Student: The target is SAUR78, an auxin-responsive protein from Arabidopsis thaliana.

Target sequence: MAKVGKLTKLKSAMKKWPSFAKNHHHSTSSAAVSDELSEDNNLHVVYVGQTRRPYMLRPDIISHPLFQELVDRSSSRSIEQDREIVVACEVVLFEHLLWMLKSGQEGGSVEELAEFYTY

Starting minibinder: SVQAEIRELIREAQAIYRFIKRFIEFTEQFRGRLSDEEIDILLDKIEELKRRGDRTIARLEELEANN

Co-folded model of the target and the binder:
């Protein structure tokens, strides 16, 4: 129950932000990830977080500019000659990333957004 | 220039606001399926983003007051 109160306080704090911050200037987001057209037999394994949890990801997710930036940031923390893709991101934050990519609703620079996901 | 800095700070604040809103939306939508630890990680990220956004807004107000 304390977590509900913390979220509610955060929501109330966000209402106090100035109106200029709430007015977004959309740049066209990078291409939304399609749910429909991927072949399941072309999936790539990606390891996420300190536990190296495996994900089987479609090529359209892997090719997404935000994902590529996250991998680039993560590779400075791993063996570069390892052919495995490793993402230095908390697993639940990675789930948020996947959810956001499916929605196609992000704005802002890819570099800025990827910074928020890496630890 | 001061005006270029103001424009960049405005863009940063807008991006942070949208990102916080999306984290809140995710947390609310998936609350019943998330562990207490996962919710803590999400709330900690939201607070981190809020602190960064608050600093960005404070810098903007400083620049506007001095110009």
């Amino acid at each position: 129950m304390a977590k509900v109160g913390k979220l509610t306080k955060l929501k109330s704090a966000m209402k106090k932000w100035p109106s200029f911050a709430k007015n977004h200037h959309h740049s066209t987001s990078s291409a939304a990830v399609s749910d429909e057209l991927s072949e399941d037999n072309n999936l790539h394994v990606v390891y996420v977080g300190q536990t190296r949890r495996p994900y089987m990801l479609r090529p359209d997710i892997i090719s997404h500019p935000l994902f590529q930036e996250l991998v680039d940031r993560s590779s400075s923390r791993s063996i570069e000659q390892d052919r495995e893709i490793v993402v230095a991101c908390e697993v639940v934050l990675f789930e948020h990333l996947l959810w956001m990519l499916k929605s196609g609703q992000e704005g802002g620079s890819v570099e800025e957004l990827a910074e928020f996901y890496t630890y | 220039s001061v005006q270029a800095e103001i424009r960049e700070l405005i863009r940063e604040a807008q991006a942070i606001y949208r990102f916080i809103k999306r984290f809140i939306e995710f947390t609310e939508q998936f609350r019943g399926r998330l562990s207490d630890e996962e919710i803590d990680i999400l709330l900690d990220k939201i607070e981190e983003l809020k602190r960064r956004g608050d600093r960005t807004i404070a810098r903007l107000e400083e620049l506007e007051a001095n110009n």

All structures here are predicted, and the binding outcomes are computed from them rather than measured.

What does F19L/E25I/L42T do to complex formation?

Tutor: It is predicted to leave complex formation about the same, so the start remains the incumbent, our best design so far. The binder shifts, and its residue 19 trades the target's M100, L113, F116 and Y117 for V92. Residue 25 loses target W99, while 42 exchanges packing against target V92 for a hydrogen bond to H96. Gains and losses may cancel.

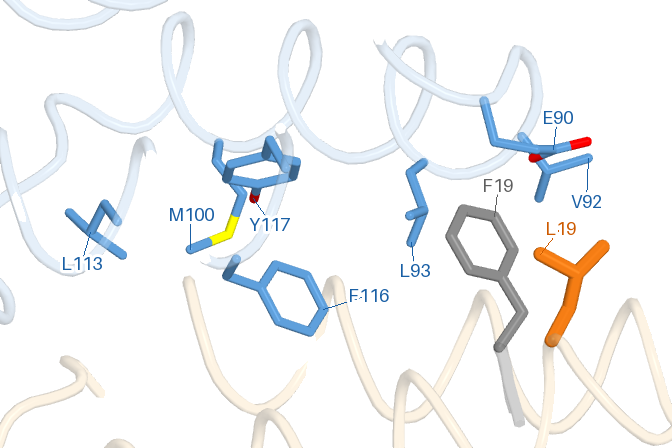
F19L near target V92, M100 and F116, with the old side chain gray, the new one orange and target residues blue. The close-ups each come from a single predicted structure, whose polar contacts are dashed; the text goes by what most predictions agree on, which may be fewer bonds.

Student: How would you summarise the binding consequence of Q29L/I46E/D54M?

Tutor: Reduced predicted binding, so the incumbent stays. In a shifted pose, binder L29 meets target W99, but residue 46 moves from target L10 to P18 and F20, and 54 loses its hydrogen bond to target W17. Placing a charge against a nonpolar surface may contribute.

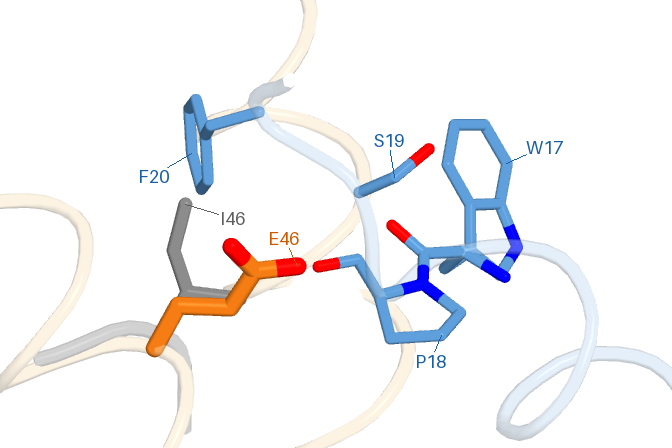
I46E near target P18 and F20, with the old binder laid onto the new pose.

Student: Is F19M/E38D favourable or unfavourable?

Tutor: Favourable in the prediction, and this variant becomes the incumbent. On the binder's first helix, M19 keeps target M100, F116 and Y117 but releases L113. On the second, the shorter D38 still meets target V92. Flexible methionine may fit this hydrophobic patch better than a rigid ring, though either substitution could be responsible.

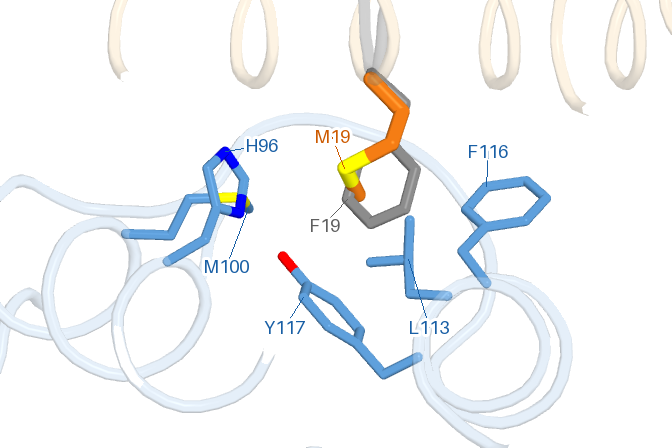
F19M among target M100, L113, F116 and Y117.

Student: What outcome do you expect from M19F/F26E/R31M?

Tutor: Complex formation is predicted to be strongly disfavoured. Binder F19 regains target L113, and M31 lies against target V4 and L7. At 26, a ring spanning target E95, H96 and W99 becomes a carboxylate hydrogen-bonded to the latter two. Those bonds may be poor compensation for aromatic packing.

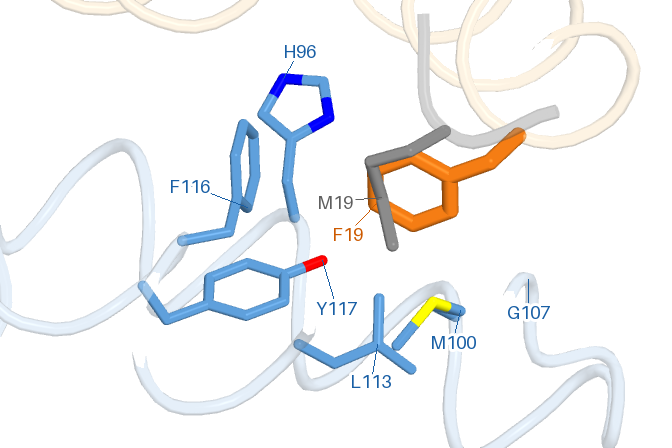
M19F among target M100, L113, F116 and Y117.

Student: What is the binding consequence of F26I/Q29Y?

Tutor: Greatly reduced predicted binding. The incumbent's F26 rests against target E95, H96 and W99, while its Q29 only grazes W99. The variant cannot be placed reliably, so its contacts are unknown. Losing the ring at 26 is again a suspect, but it is not the only change.

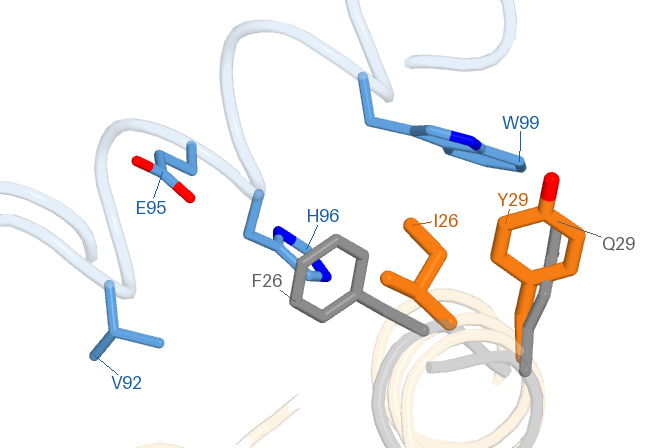
F26I/Q29Y with target E95, H96 and W99.

Student: Does D38S/R52M/L60I help or hurt?

Tutor: Neither; it is predicted to be neutral, and the incumbent stays. Binder residues 38 and 60 keep their respective target partners, V92 and F20. Residue 52 gives up its salt bridge to target E115 and merely brushes F116, suggesting that the bridge is dispensable.

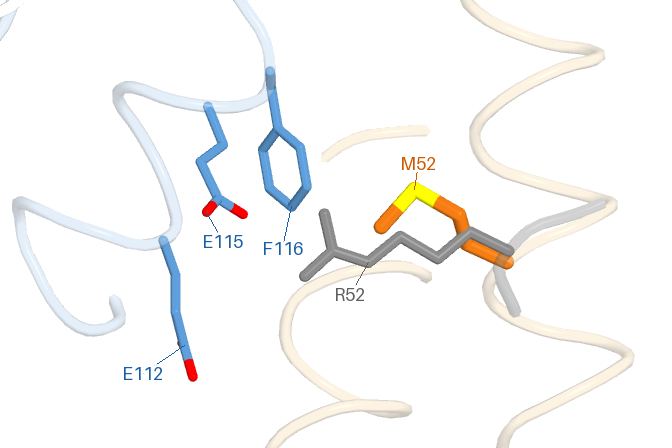
R52M near target E112, E115 and F116.

Student: How does R11N affect complex formation?

Tutor: It is predicted to have little effect, so the binder keeps R11. Asparagine loses the salt bridge to target E112 and finds no lasting partner, while binder R18 gains hydrogen bonds to target H24 and H26. The bridge may be worth little, or those bonds may compensate.

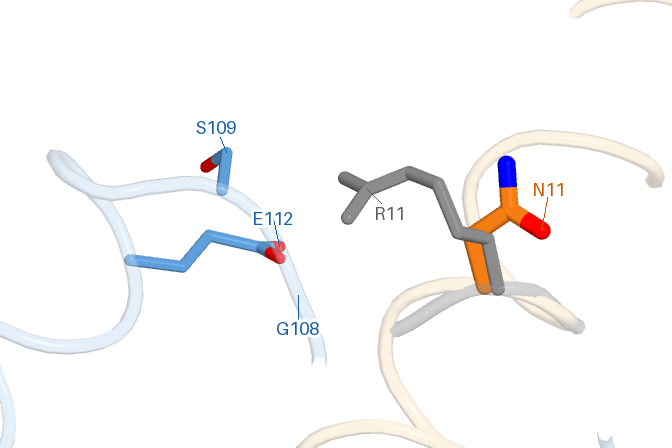
R11N near target G108, S109 and E112.

Student: What does I10E/R31F/D36G mean for binding?

Tutor: Slightly enhanced predicted binding, and all three substitutions carry forward. Binder R31 only skims target V4 and L7, whereas F31 settles against target K3 and V4. Residue 10 keeps target F20, and 36 largely lets go of K3. The new ring plausibly suits valine and the hydrocarbon stem of lysine, though its contribution is not isolated.

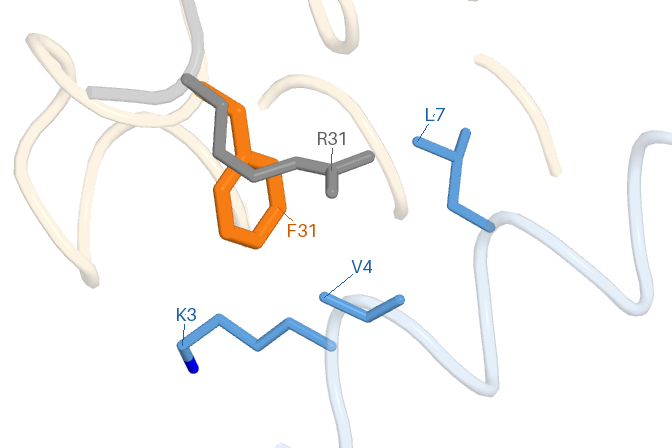
R31F beside target K3, V4 and L7.

Student: Is Y17R/R52M favourable or unfavourable?

Tutor: Neither, as modelled, so the incumbent holds. Binder Y17 touches target M14, W17, A21 and K22; arginine keeps only W17 but adds a hydrogen bond to the target's P18 backbone. Residue 52 swaps its bridge to target E115 for packing against F116. These exchanges appear to balance.

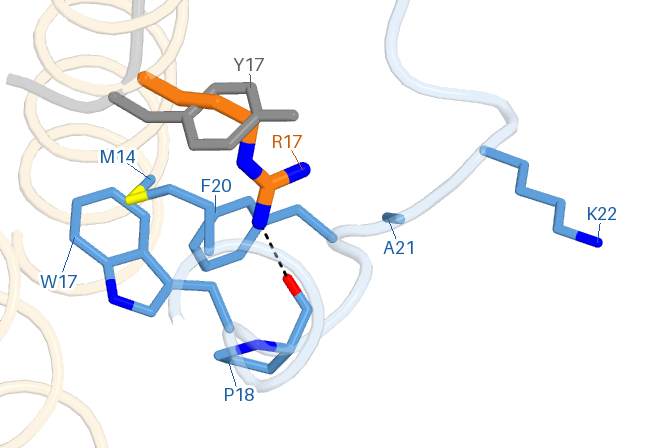
Y17R among target M14, W17, P18 and A21.

Student: What do you predict for E12R/Y17A/F26Y?

Tutor: Complex formation is predicted to be disfavoured. Binder R12 gains salt bridges to target E112 and E115, but the small A17 reaches only target W17 and F20, giving up M14, A21 and K22. Binder Y26 keeps target H96 and W99 without E95. Lost packing may outweigh the new charge pairs here.

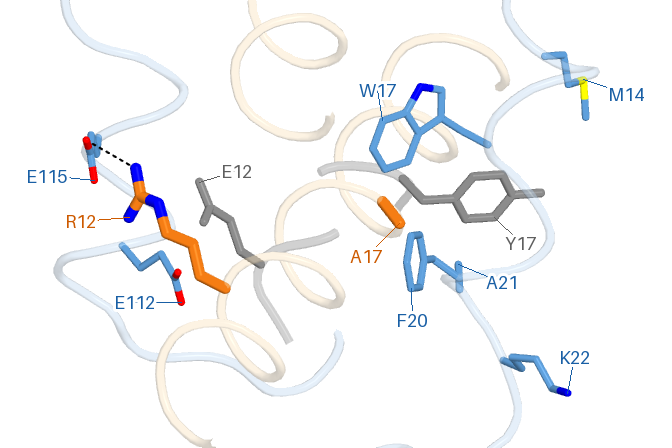
Y17A and E12R with target M14, W17, E112 and E115.

Student: How would you summarise R22L?

Tutor: Slightly enhanced predicted binding, making it the incumbent. Residue 22 keeps its backbone hydrogen bond to target H96 and its contact with M100. It loses target E106 and a hydrogen bond to the Q105 backbone, but now packs against W99 and Q105. Binder M19 also regains target L113. This lone substitution earns the credit, probably because leucine suits its largely nonpolar neighbours.

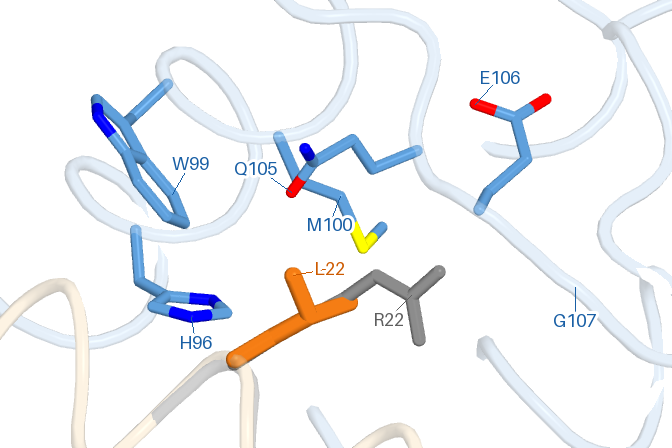
R22L beside target H96, W99, M100 and Q105.

Student: Does E10M/L42Y/R52H help or hurt?

Tutor: It is predicted to hurt badly. Binder M10 keeps target F20, and Y42 adds target L93 and a hydrogen bond to the V92 backbone. Residue 52 loses its bridge to target E115, and binder M19 loses target M100. Since other variants tolerate losing that bridge, bulky tyrosine may be disturbing the fit, but the contacts do not settle this.

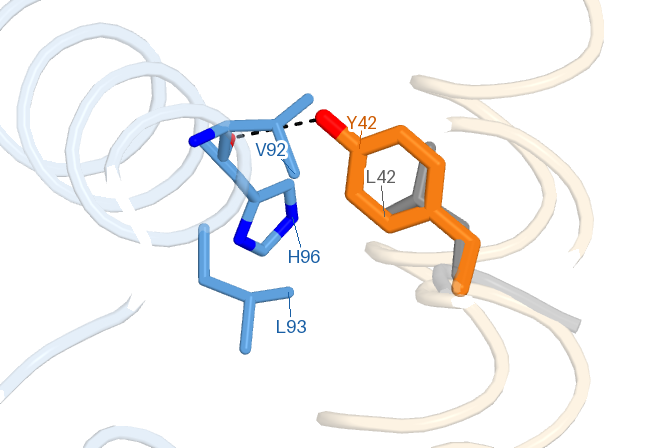
L42Y beside target V92, L93 and H96.

Student: What happens to complex formation with M19R/F23L?

Tutor: It is predicted to be disfavoured. Residue 19 loses target M100 and Y117 and brings a charge up against L113 and F116. Residue 23 gains target F116 but loses L93, Y117 and its backbone hydrogen bond to H96. Either substitution could weaken this hydrophobic cluster.

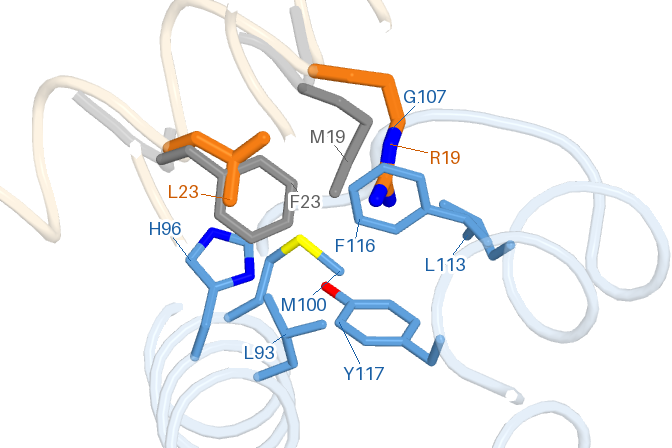
M19R/F23L among target L93, H96, M100, F116 and Y117.

Student: What is the binding consequence of Q14M/D38Y/D54Y?

Tutor: Reduced predicted binding. Binder residue 14 now lies against target F20 and H24 but loses its hydrogen bond to the F20 backbone. Residue 54 switches its hydrogen bond from target W17 to K16, while 38 stays on target V92. The original polar contacts may help position this target loop.

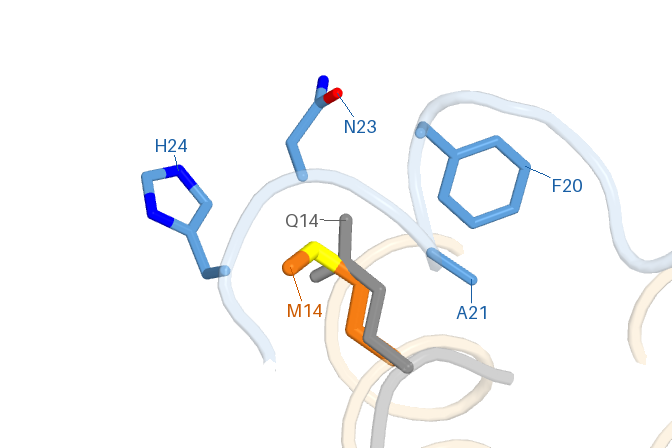
Q14M beside target F20, A21 and H24.

Student: Is E12R/A15L/K50I favourable or unfavourable?

Tutor: Slightly favourable in the prediction, and it becomes the incumbent. Binder residues 12 and 15 previously just graze target E112. Now R12 forms salt bridges with target E112 and E115, and L15 reaches target G108, E112 and F116. Residue 50 moves from target A13 to L10 and M14. Matched charges and fuller nonpolar packing may both contribute.

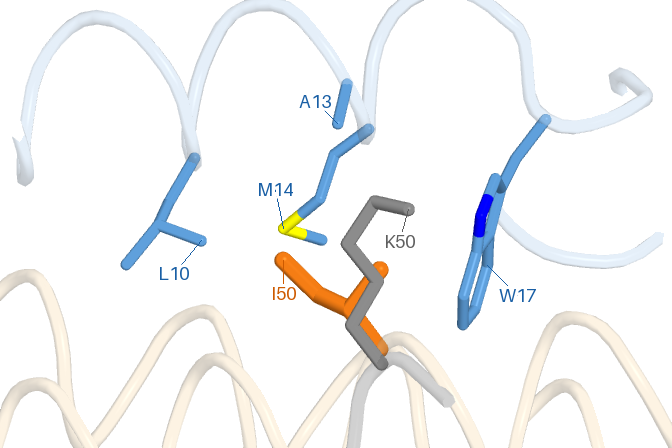
K50I near target L10, A13 and M14.

Student: What outcome do you expect from Y17A/F26Y on this incumbent?

Tutor: Complex formation is predicted to be essentially unaffected, so neither is kept. Residue 17 retains target W17 and A21 but loses M14 and K22, and 26 again loses target E95. The same pair accompanies a decline earlier, so its cost seems to depend on the surrounding design.

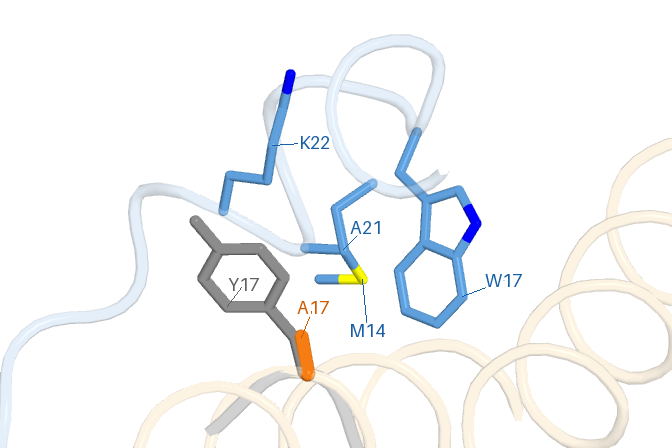
Y17A among target M14, W17, A21 and K22.

Student: What does Q14R/I41T/D54E mean for binding?

Tutor: Roughly unaltered predicted binding, and the incumbent stays. Residue 14 trades its hydrogen bond to the target backbone for packing across F20, A21 and H24. Binder T41 keeps target E90, V92 and L93, while E54 loses the hydrogen bond to target W17. Neither bond appears essential.

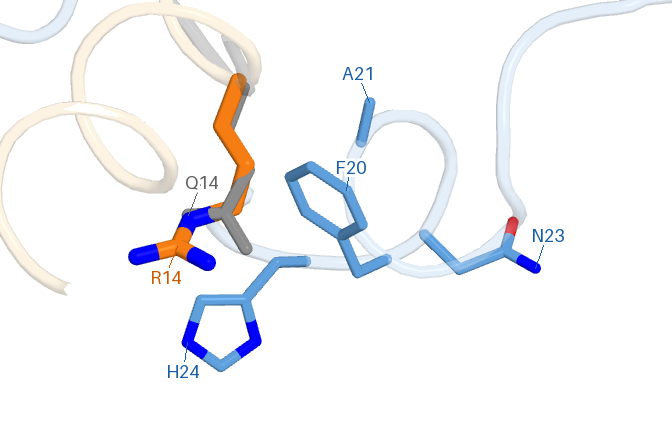
Q14R beside target F20, A21 and H24.

Student: Which design is best overall?

Tutor: The variant carrying I10E/E12R/A15L/F19M/R22L/R31F/D36G/E38D/K50I. It is predicted to bind far better than the start, with a confidently modelled interface.

Its sequence: SVQAEIRELERRAQLIYRMIKLFIEFTEQFFGRLSGEDIDILLDKIEELIRRGDRTIARLEELEANN

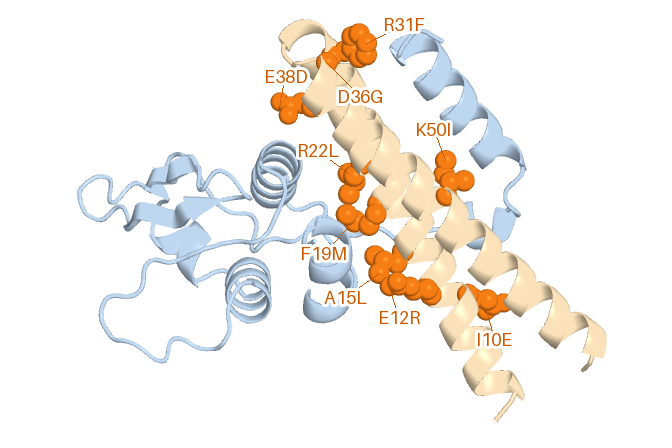
The whole final complex, with the target pale blue, the binder pale orange and side chains that differ from the start as orange spheres.

Student: What does this target want from a binder?

Tutor: The predictions favour a hydrophobic face on the first helix: methionine at 19, leucine at 22, phenylalanine at 23 and an aromatic ring at 26, together covering the target's L93, H96, W99, M100, F116 and Y117. They also favour extending that packing, with leucine at 15 near target F116, phenylalanine at 31 near target V4 and isoleucine at 50 against target L10 and M14. Of these preferences, only leucine at 22 rests on a single substitution.

Around that core, the best design pairs arginines at 11 and 12 with the target's E112 and E115 patch, and acidic residues at 40, 44 and 47 with target K3 and K6. The salt bridges from 11 and 52 can each be lost at little predicted cost. The poorer variants suggest avoiding charge at 19, 26 or 46, loss of the rings at 23 or 26, and a bulky ring at 42, though each of those changes comes with others.